A lone phenylalanine is the only aromatic residue in this site, a helical surface otherwise made mostly of aliphatic and charged side chains. It belongs to the target, a DUF465 domain-containing protein from Alphaproteobacteria.

Target sequence: MNKRSDLAMANEDVLRVELEVFRREHRDLDEAIEALEEKGTADALTIRRLKKQKLVLKDKIALIEDRLLPDIIA

The starting design is an 89-residue minibinder: SQYDREDMANVGRLLDLINRMIGMITNKLADYPSPDLTKSLNELKAKHQAVLEKIEAGGDPDEIYNDAFSVFLQLFAVLDKAYADKEAQ

Here is the predicted structure of the unmutated complex.
């Protein structure tokens, strides 16, 4: 089996795993922010930083989803 | 858009994902302990360290990529189990 064919399959597999990792991380962060807001124990700067991290993850997820999108226009 | 033109096989990208997954698994195991998953994580951390040592020694790039990719896939399997155990509790 040649290396280029294996690397192409591995690259798409890496992207799919990366997408799932980021989706789970985004969900964990969303839950953490909600819990902190309900308790009222975290300061506003901490919550703002976490929300910024959540937005960065959402952008990364969107970029990977676009790379996995089929080339066919609907 | 195309699947497309990006250069692949970036060892640095794999190492970043490995570090992320180790952190995520560690956090889940702190909340939902599992001796079996902890053992698996520790074994994969040792393999990850071996990859880093091979990089520092100037090892074969193809071997380094293959080793990192193997660790990456096995860590994802552990991550997947750690998240499944959380939902079962």

All the structures here, and every gain or loss in binding, come from computation rather than measurement.

The binder meets the target with its first and third helices. Its Leu14, Met21, Phe69, Phe72 and Phe76 cover a hydrophobic strip formed by target Val14, Val17 and Val21, while its Arg20 lies against that phenylalanine, Phe22. Salt bridges flank the strip. Each mutant carries one substitution in the binder and is compared with the incumbent, the best design so far.

Arg13Tyr, in the first helix, is predicted to be neutral. The arginine rests on target Leu15 and pairs with Glu18, but also sits near the like charge of target Arg67. Tyrosine lies against target Val14 and Glu18 and hydrogen-bonds to the latter. Losing a salt bridge may be offset by new packing and less repulsion, and the starting design remains the incumbent.

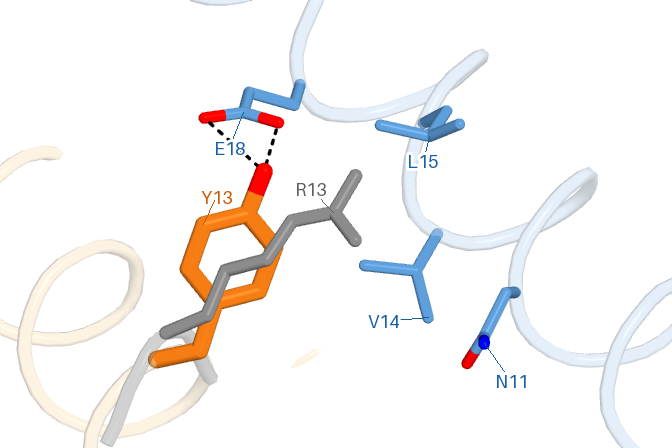
Arg13Tyr is shown with the old side chain in gray, the new one in orange, and target Asn11, Val14, Leu15 and Glu18 in blue. Dashes in these pictures mark polar contacts in a single prediction; only those that persist from model to model count as bonds in the text.

Phe76Ile, in the third helix, is expected to hurt badly. The phenylalanine spans target Val17, Glu20 and Val21, whereas the mutant cannot be placed reliably on the target. Isoleucine branches right beside the backbone and may fit this spot poorly, though there are no new contacts against which to check that idea.

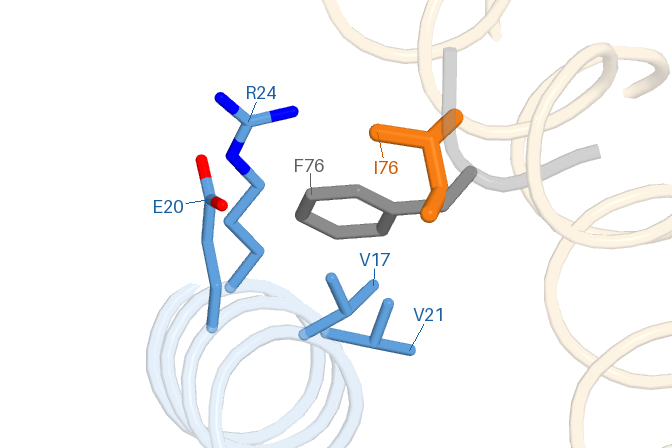
Phe76Ile is shown with target Val17, Glu20, Val21 and Arg24.

Arg13Trp is predicted to be strongly deleterious. With the arginine that touches target Leu15 and Glu18 replaced, no trustworthy arrangement of the complex emerges. Since tyrosine is tolerated here, the lost charge is an unlikely cause, and the bulk of the double ring is a more plausible one.

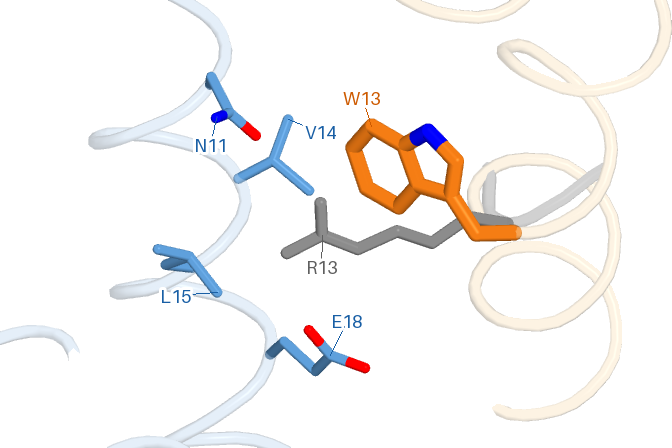
Arg13Trp is overlaid on the earlier design's pose, beside target Asn11, Val14, Leu15 and Glu18.

In the third helix, Phe69Val is expected to hurt. The ring reaches target Ala10 and Val14, but valine reaches only Val14. Elsewhere, binder Leu17 gains contact with target Phe22, and binder Tyr65 hydrogen-bonds to target Asn11. These additions apparently do not make up for the reduced hydrophobic cover.

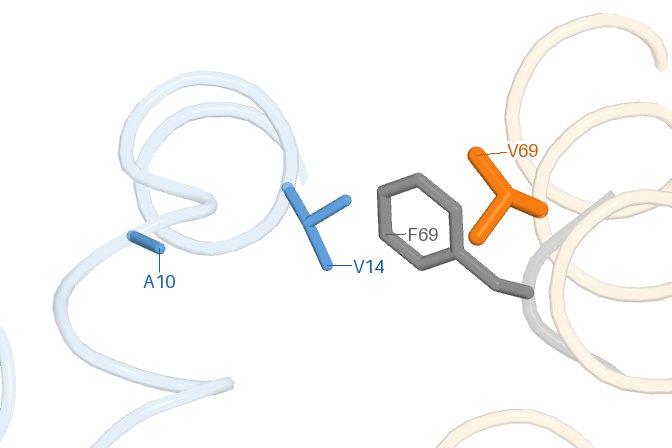
Phe69Val appears next to target Ala10 and Val14.

Arg20Asn, in the first helix, is predicted to be highly deleterious. Arginine suits this location because its long side chain can lie against target Phe22 while its charged tip pairs with target Glu25. The mutant yields no dependable binding geometry, perhaps because the short, uncharged asparagine can do neither job.

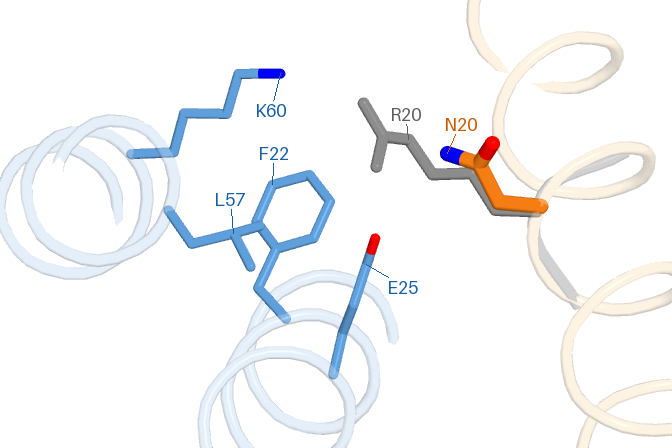
Arg20Asn is overlaid on the earlier design's pose, with target Phe22, Glu25, Leu57 and Lys60.

The prediction for Leu14Ile, also in the first helix, is neutral. Leucine touches target Val14, while its isomer makes no consistent contact with the target. That contact therefore seems to contribute little, and the incumbent is still the starting design.

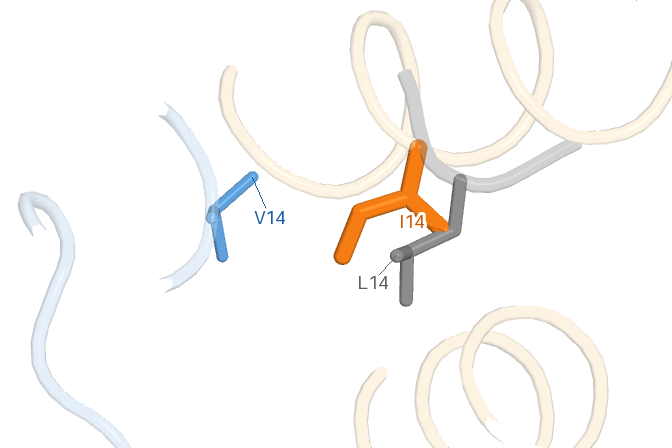
Leu14Ile is drawn with target Val14.

Leu79Asp, in the third helix, is predicted to be strongly beneficial. Leucine only grazes target Val21 and Arg24, whereas aspartate forms salt bridges with target Arg24 and Arg27. A carboxylate suits this basic patch, and the attraction probably outweighs repulsion from nearby target Asp28.

The binder also shifts on the target. Its Asn10 and Arg13 now meet target Val14, and its Leu17 meets target Val21. In exchange, binder Met24 leaves target Val21, binder Phe69 leaves target Val14, and binder Asp62 loses its salt bridge to target Lys3. The gain may thus reflect the whole rearrangement as well as the new charge pairs. This mutant becomes the incumbent.

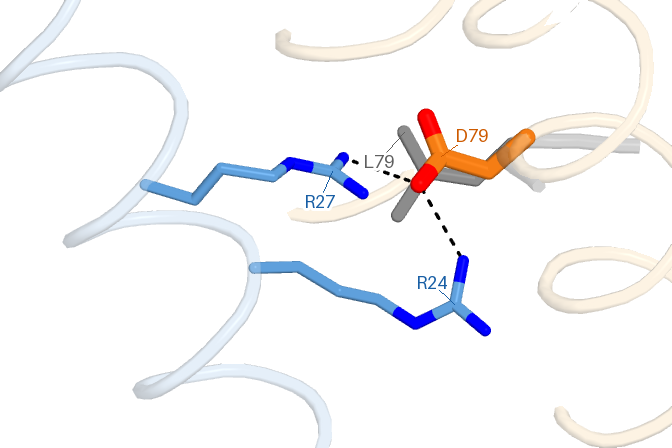
Leu79Asp is shown with target Arg24 and Arg27, with the Leu79 binder overlaid on the mutant's pose.

Phe72Leu is expected to help. In the shifted complex, this third-helix phenylalanine contacts target Val17 and Val21, and leucine keeps only Val17. The contacts alone do not explain the gain, although a smaller aliphatic side chain may sit more comfortably against the valine strip. Leu72 is carried forward with Asp79 in the new incumbent.

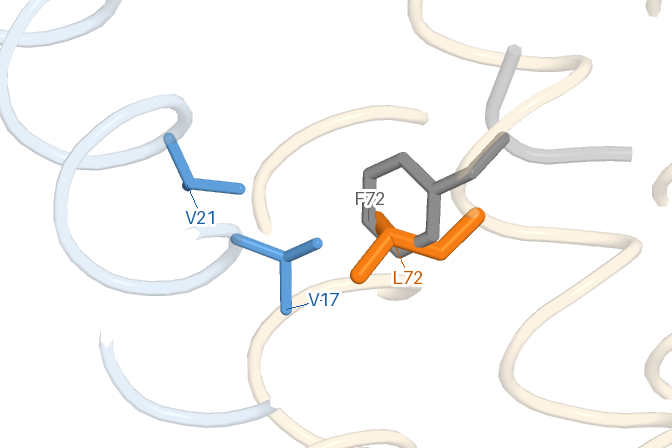
Phe72Leu appears beside target Val17 and Val21.

Near the start of the first helix, Tyr3Phe is predicted to be neutral. Tyrosine leans on target Leu7, and without the hydroxyl the ring has no lasting contact with the target. This peripheral interaction appears dispensable, and the substitution is not kept.

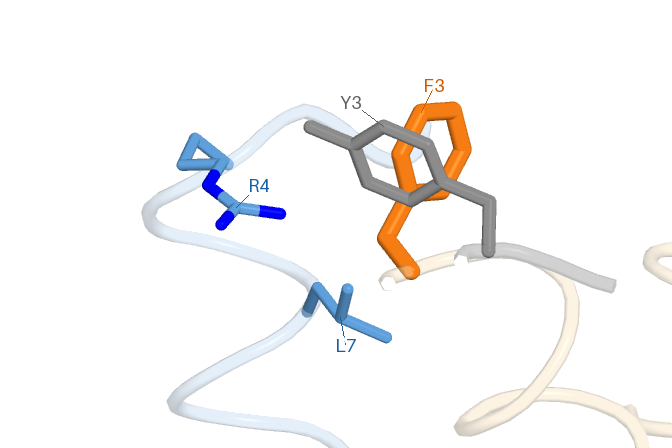
Tyr3Phe is drawn with target Arg4 and Leu7.

Leu73Phe, in the third helix, is expected neither to help nor to hurt. Leucine just brushes target Val17, while phenylalanine settles against it, and binder Phe69 regains target Val14. Extra contact brings no clear predicted benefit, possibly because neighboring binder residues already cover that part of the strip. Leu73 stays.

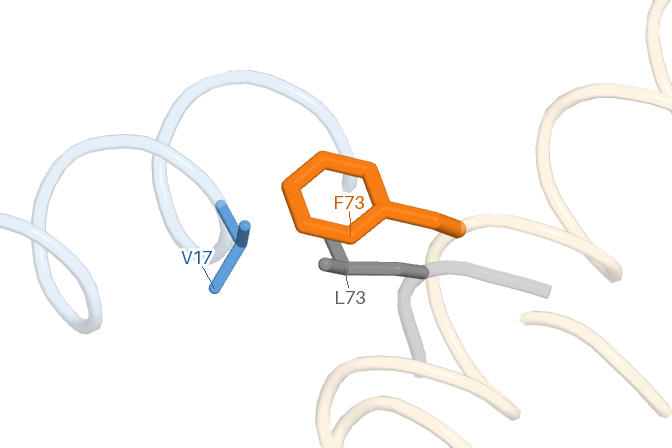
Leu73Phe is shown next to target Val17.

Phe76Leu is predicted to be neutral. In the incumbent, the ring contacts target Val17, Glu20, Val21 and Arg24, and the residue's backbone hydrogen-bonds to that arginine. Leucine retains only the packing against Arg24. Binder Met21 loses target Arg24, but binder Leu17 and Phe69 pick up target Phe22 and Val14, respectively, which may compensate.

An aromatic ring thus seems optional here, although Phe76 is retained. The contrast with isoleucine could reflect branching, but the two mutants are made on different incumbents, so shape cannot be separated from background.

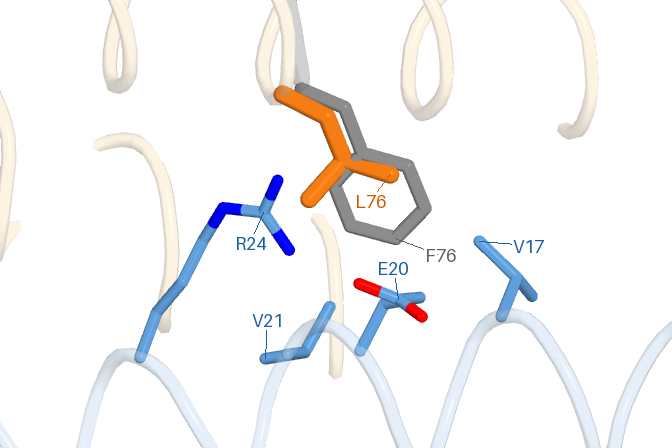
Phe76Leu appears among target Val17, Glu20, Val21 and Arg24.

Leu72Tyr is predicted to be deleterious. Both side chains rest on target Val17, so the contacts offer no direct explanation. With both phenylalanine and tyrosine ranking below leucine, a reasonable inference is that this position prefers a compact aliphatic group to a ring. The incumbent keeps Leu72.

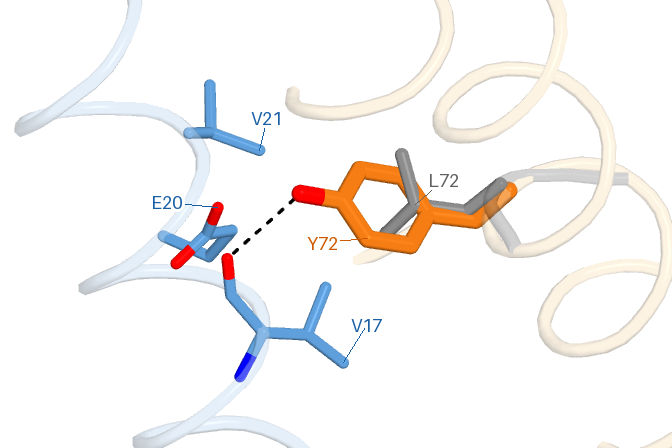
Leu72Tyr is drawn with target Val17, Glu20 and Val21.

Toward the end of the third helix, Tyr83Arg is expected to make little difference. Tyrosine lies along target Arg27 and hydrogen-bonds to target Glu31. Arginine forms a salt bridge with target Asp28 but brings its positive charge up against target Arg27. That target arginine also loses its pairing with binder Asp79 and its unfavorable closeness to binder Lys28. The electrostatic changes plausibly cancel, and Tyr83 stays.

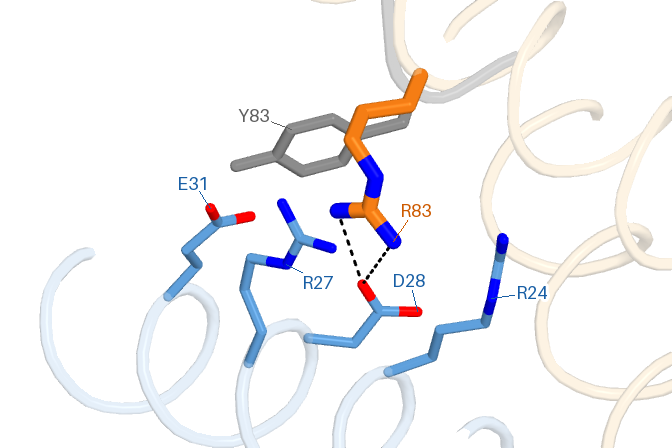
Tyr83Arg is shown with target Arg24, Arg27, Asp28 and Glu31.

Arg13Lys is predicted to be neutral. In the incumbent, the arginine simply lies against target Val14, without its original salt bridge, and lysine does the same. An added contact between binder Tyr3 and target Lys3 is not enough to displace the incumbent.

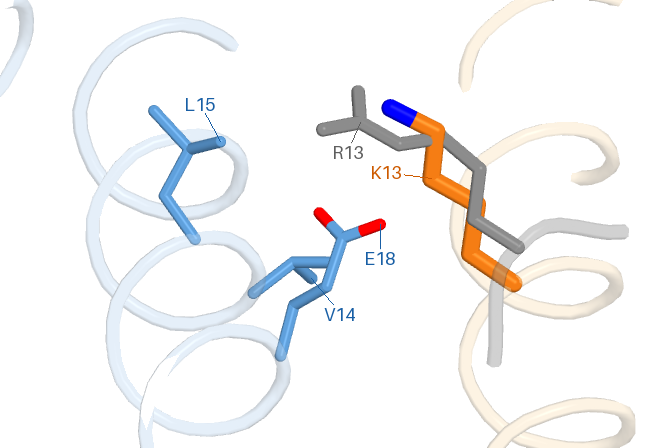
Arg13Lys appears beside target Val14, Leu15 and Glu18.

For Arg13Met, the predicted effect is again neutral. Methionine preserves the contact with target Val14 while dropping the charge, which suggests that the nonpolar stretch of the side chain supplies whatever this position contributes. Arg13 is retained.

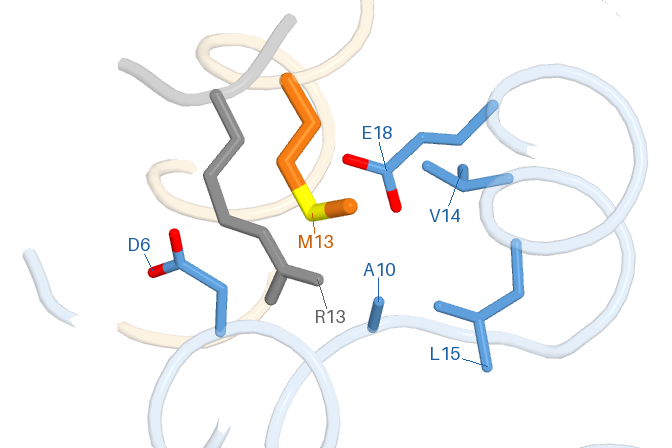
Arg13Met is drawn with target Asp6, Ala10, Val14, Leu15 and Glu18.

Tyr65Phe, early in the third helix, is expected to leave binding about the same. Tyrosine touches target Val14 and hydrogen-bonds to the backbone of target Ala10. Phenylalanine cannot make that bond but packs against both residues, apparently an even trade, so the incumbent stands.

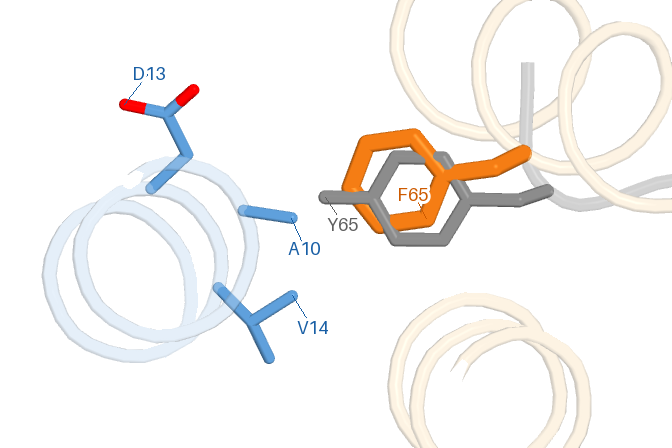
Tyr65Phe is shown with target Ala10, Asp13 and Val14.

The best design overall is Phe72Leu/Leu79Asp, which ranks far above the starting design in predicted binding and has a confidently modelled interface.

Final sequence: SQYDREDMANVGRLLDLINRMIGMITNKLADYPSPDLTKSLNELKAKHQAVLEKIEAGGDPDEIYNDAFSVLLQLFAVDDKAYADKEAQ

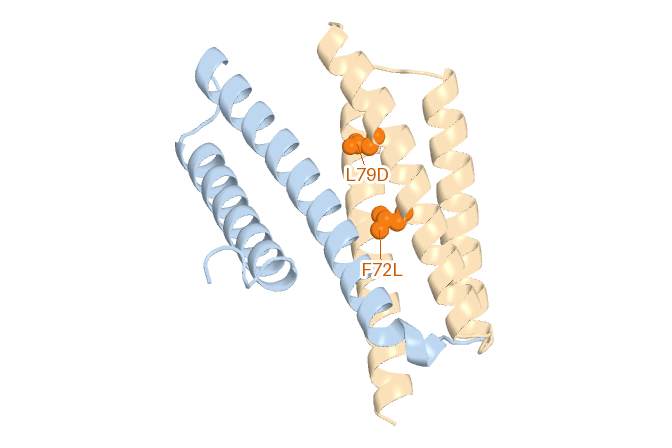
The whole final complex is shown with the target in pale blue, the binder in pale orange, and the substituted side chains, Leu72 and Asp79, as orange spheres.

The predictions favor a binder that covers the target's valine strip with hydrophobic side chains and matches the charges beside it. The clearest preference is for aspartate at binder position 79, facing target Arg24 and Arg27, with binder Asp80 also pairing with Arg24. Position 20 appears to need a long, positive side chain such as arginine, reaching target Phe22 and Glu25. Along the strip, the predictions favor leucine at 72 and phenylalanine at 76, where leucine also serves once Leu72 and Asp79 are present. At 69, phenylalanine is favored over valine, at least in the starting design. Binder Leu17, Met21 and Met24 complete the modelled packing, and binder Lys28 and Lys86 pair with target Asp28 and Glu31, though no mutant tests these positions.

Binder positions 3, 14, 65, 73 and 83 tolerate the substitutions tried, and position 13 accepts tyrosine, lysine or methionine. The predictions argue against tryptophan at 13, asparagine at 20, valine at 69, a phenylalanine or tyrosine ring at 72, and isoleucine at 76.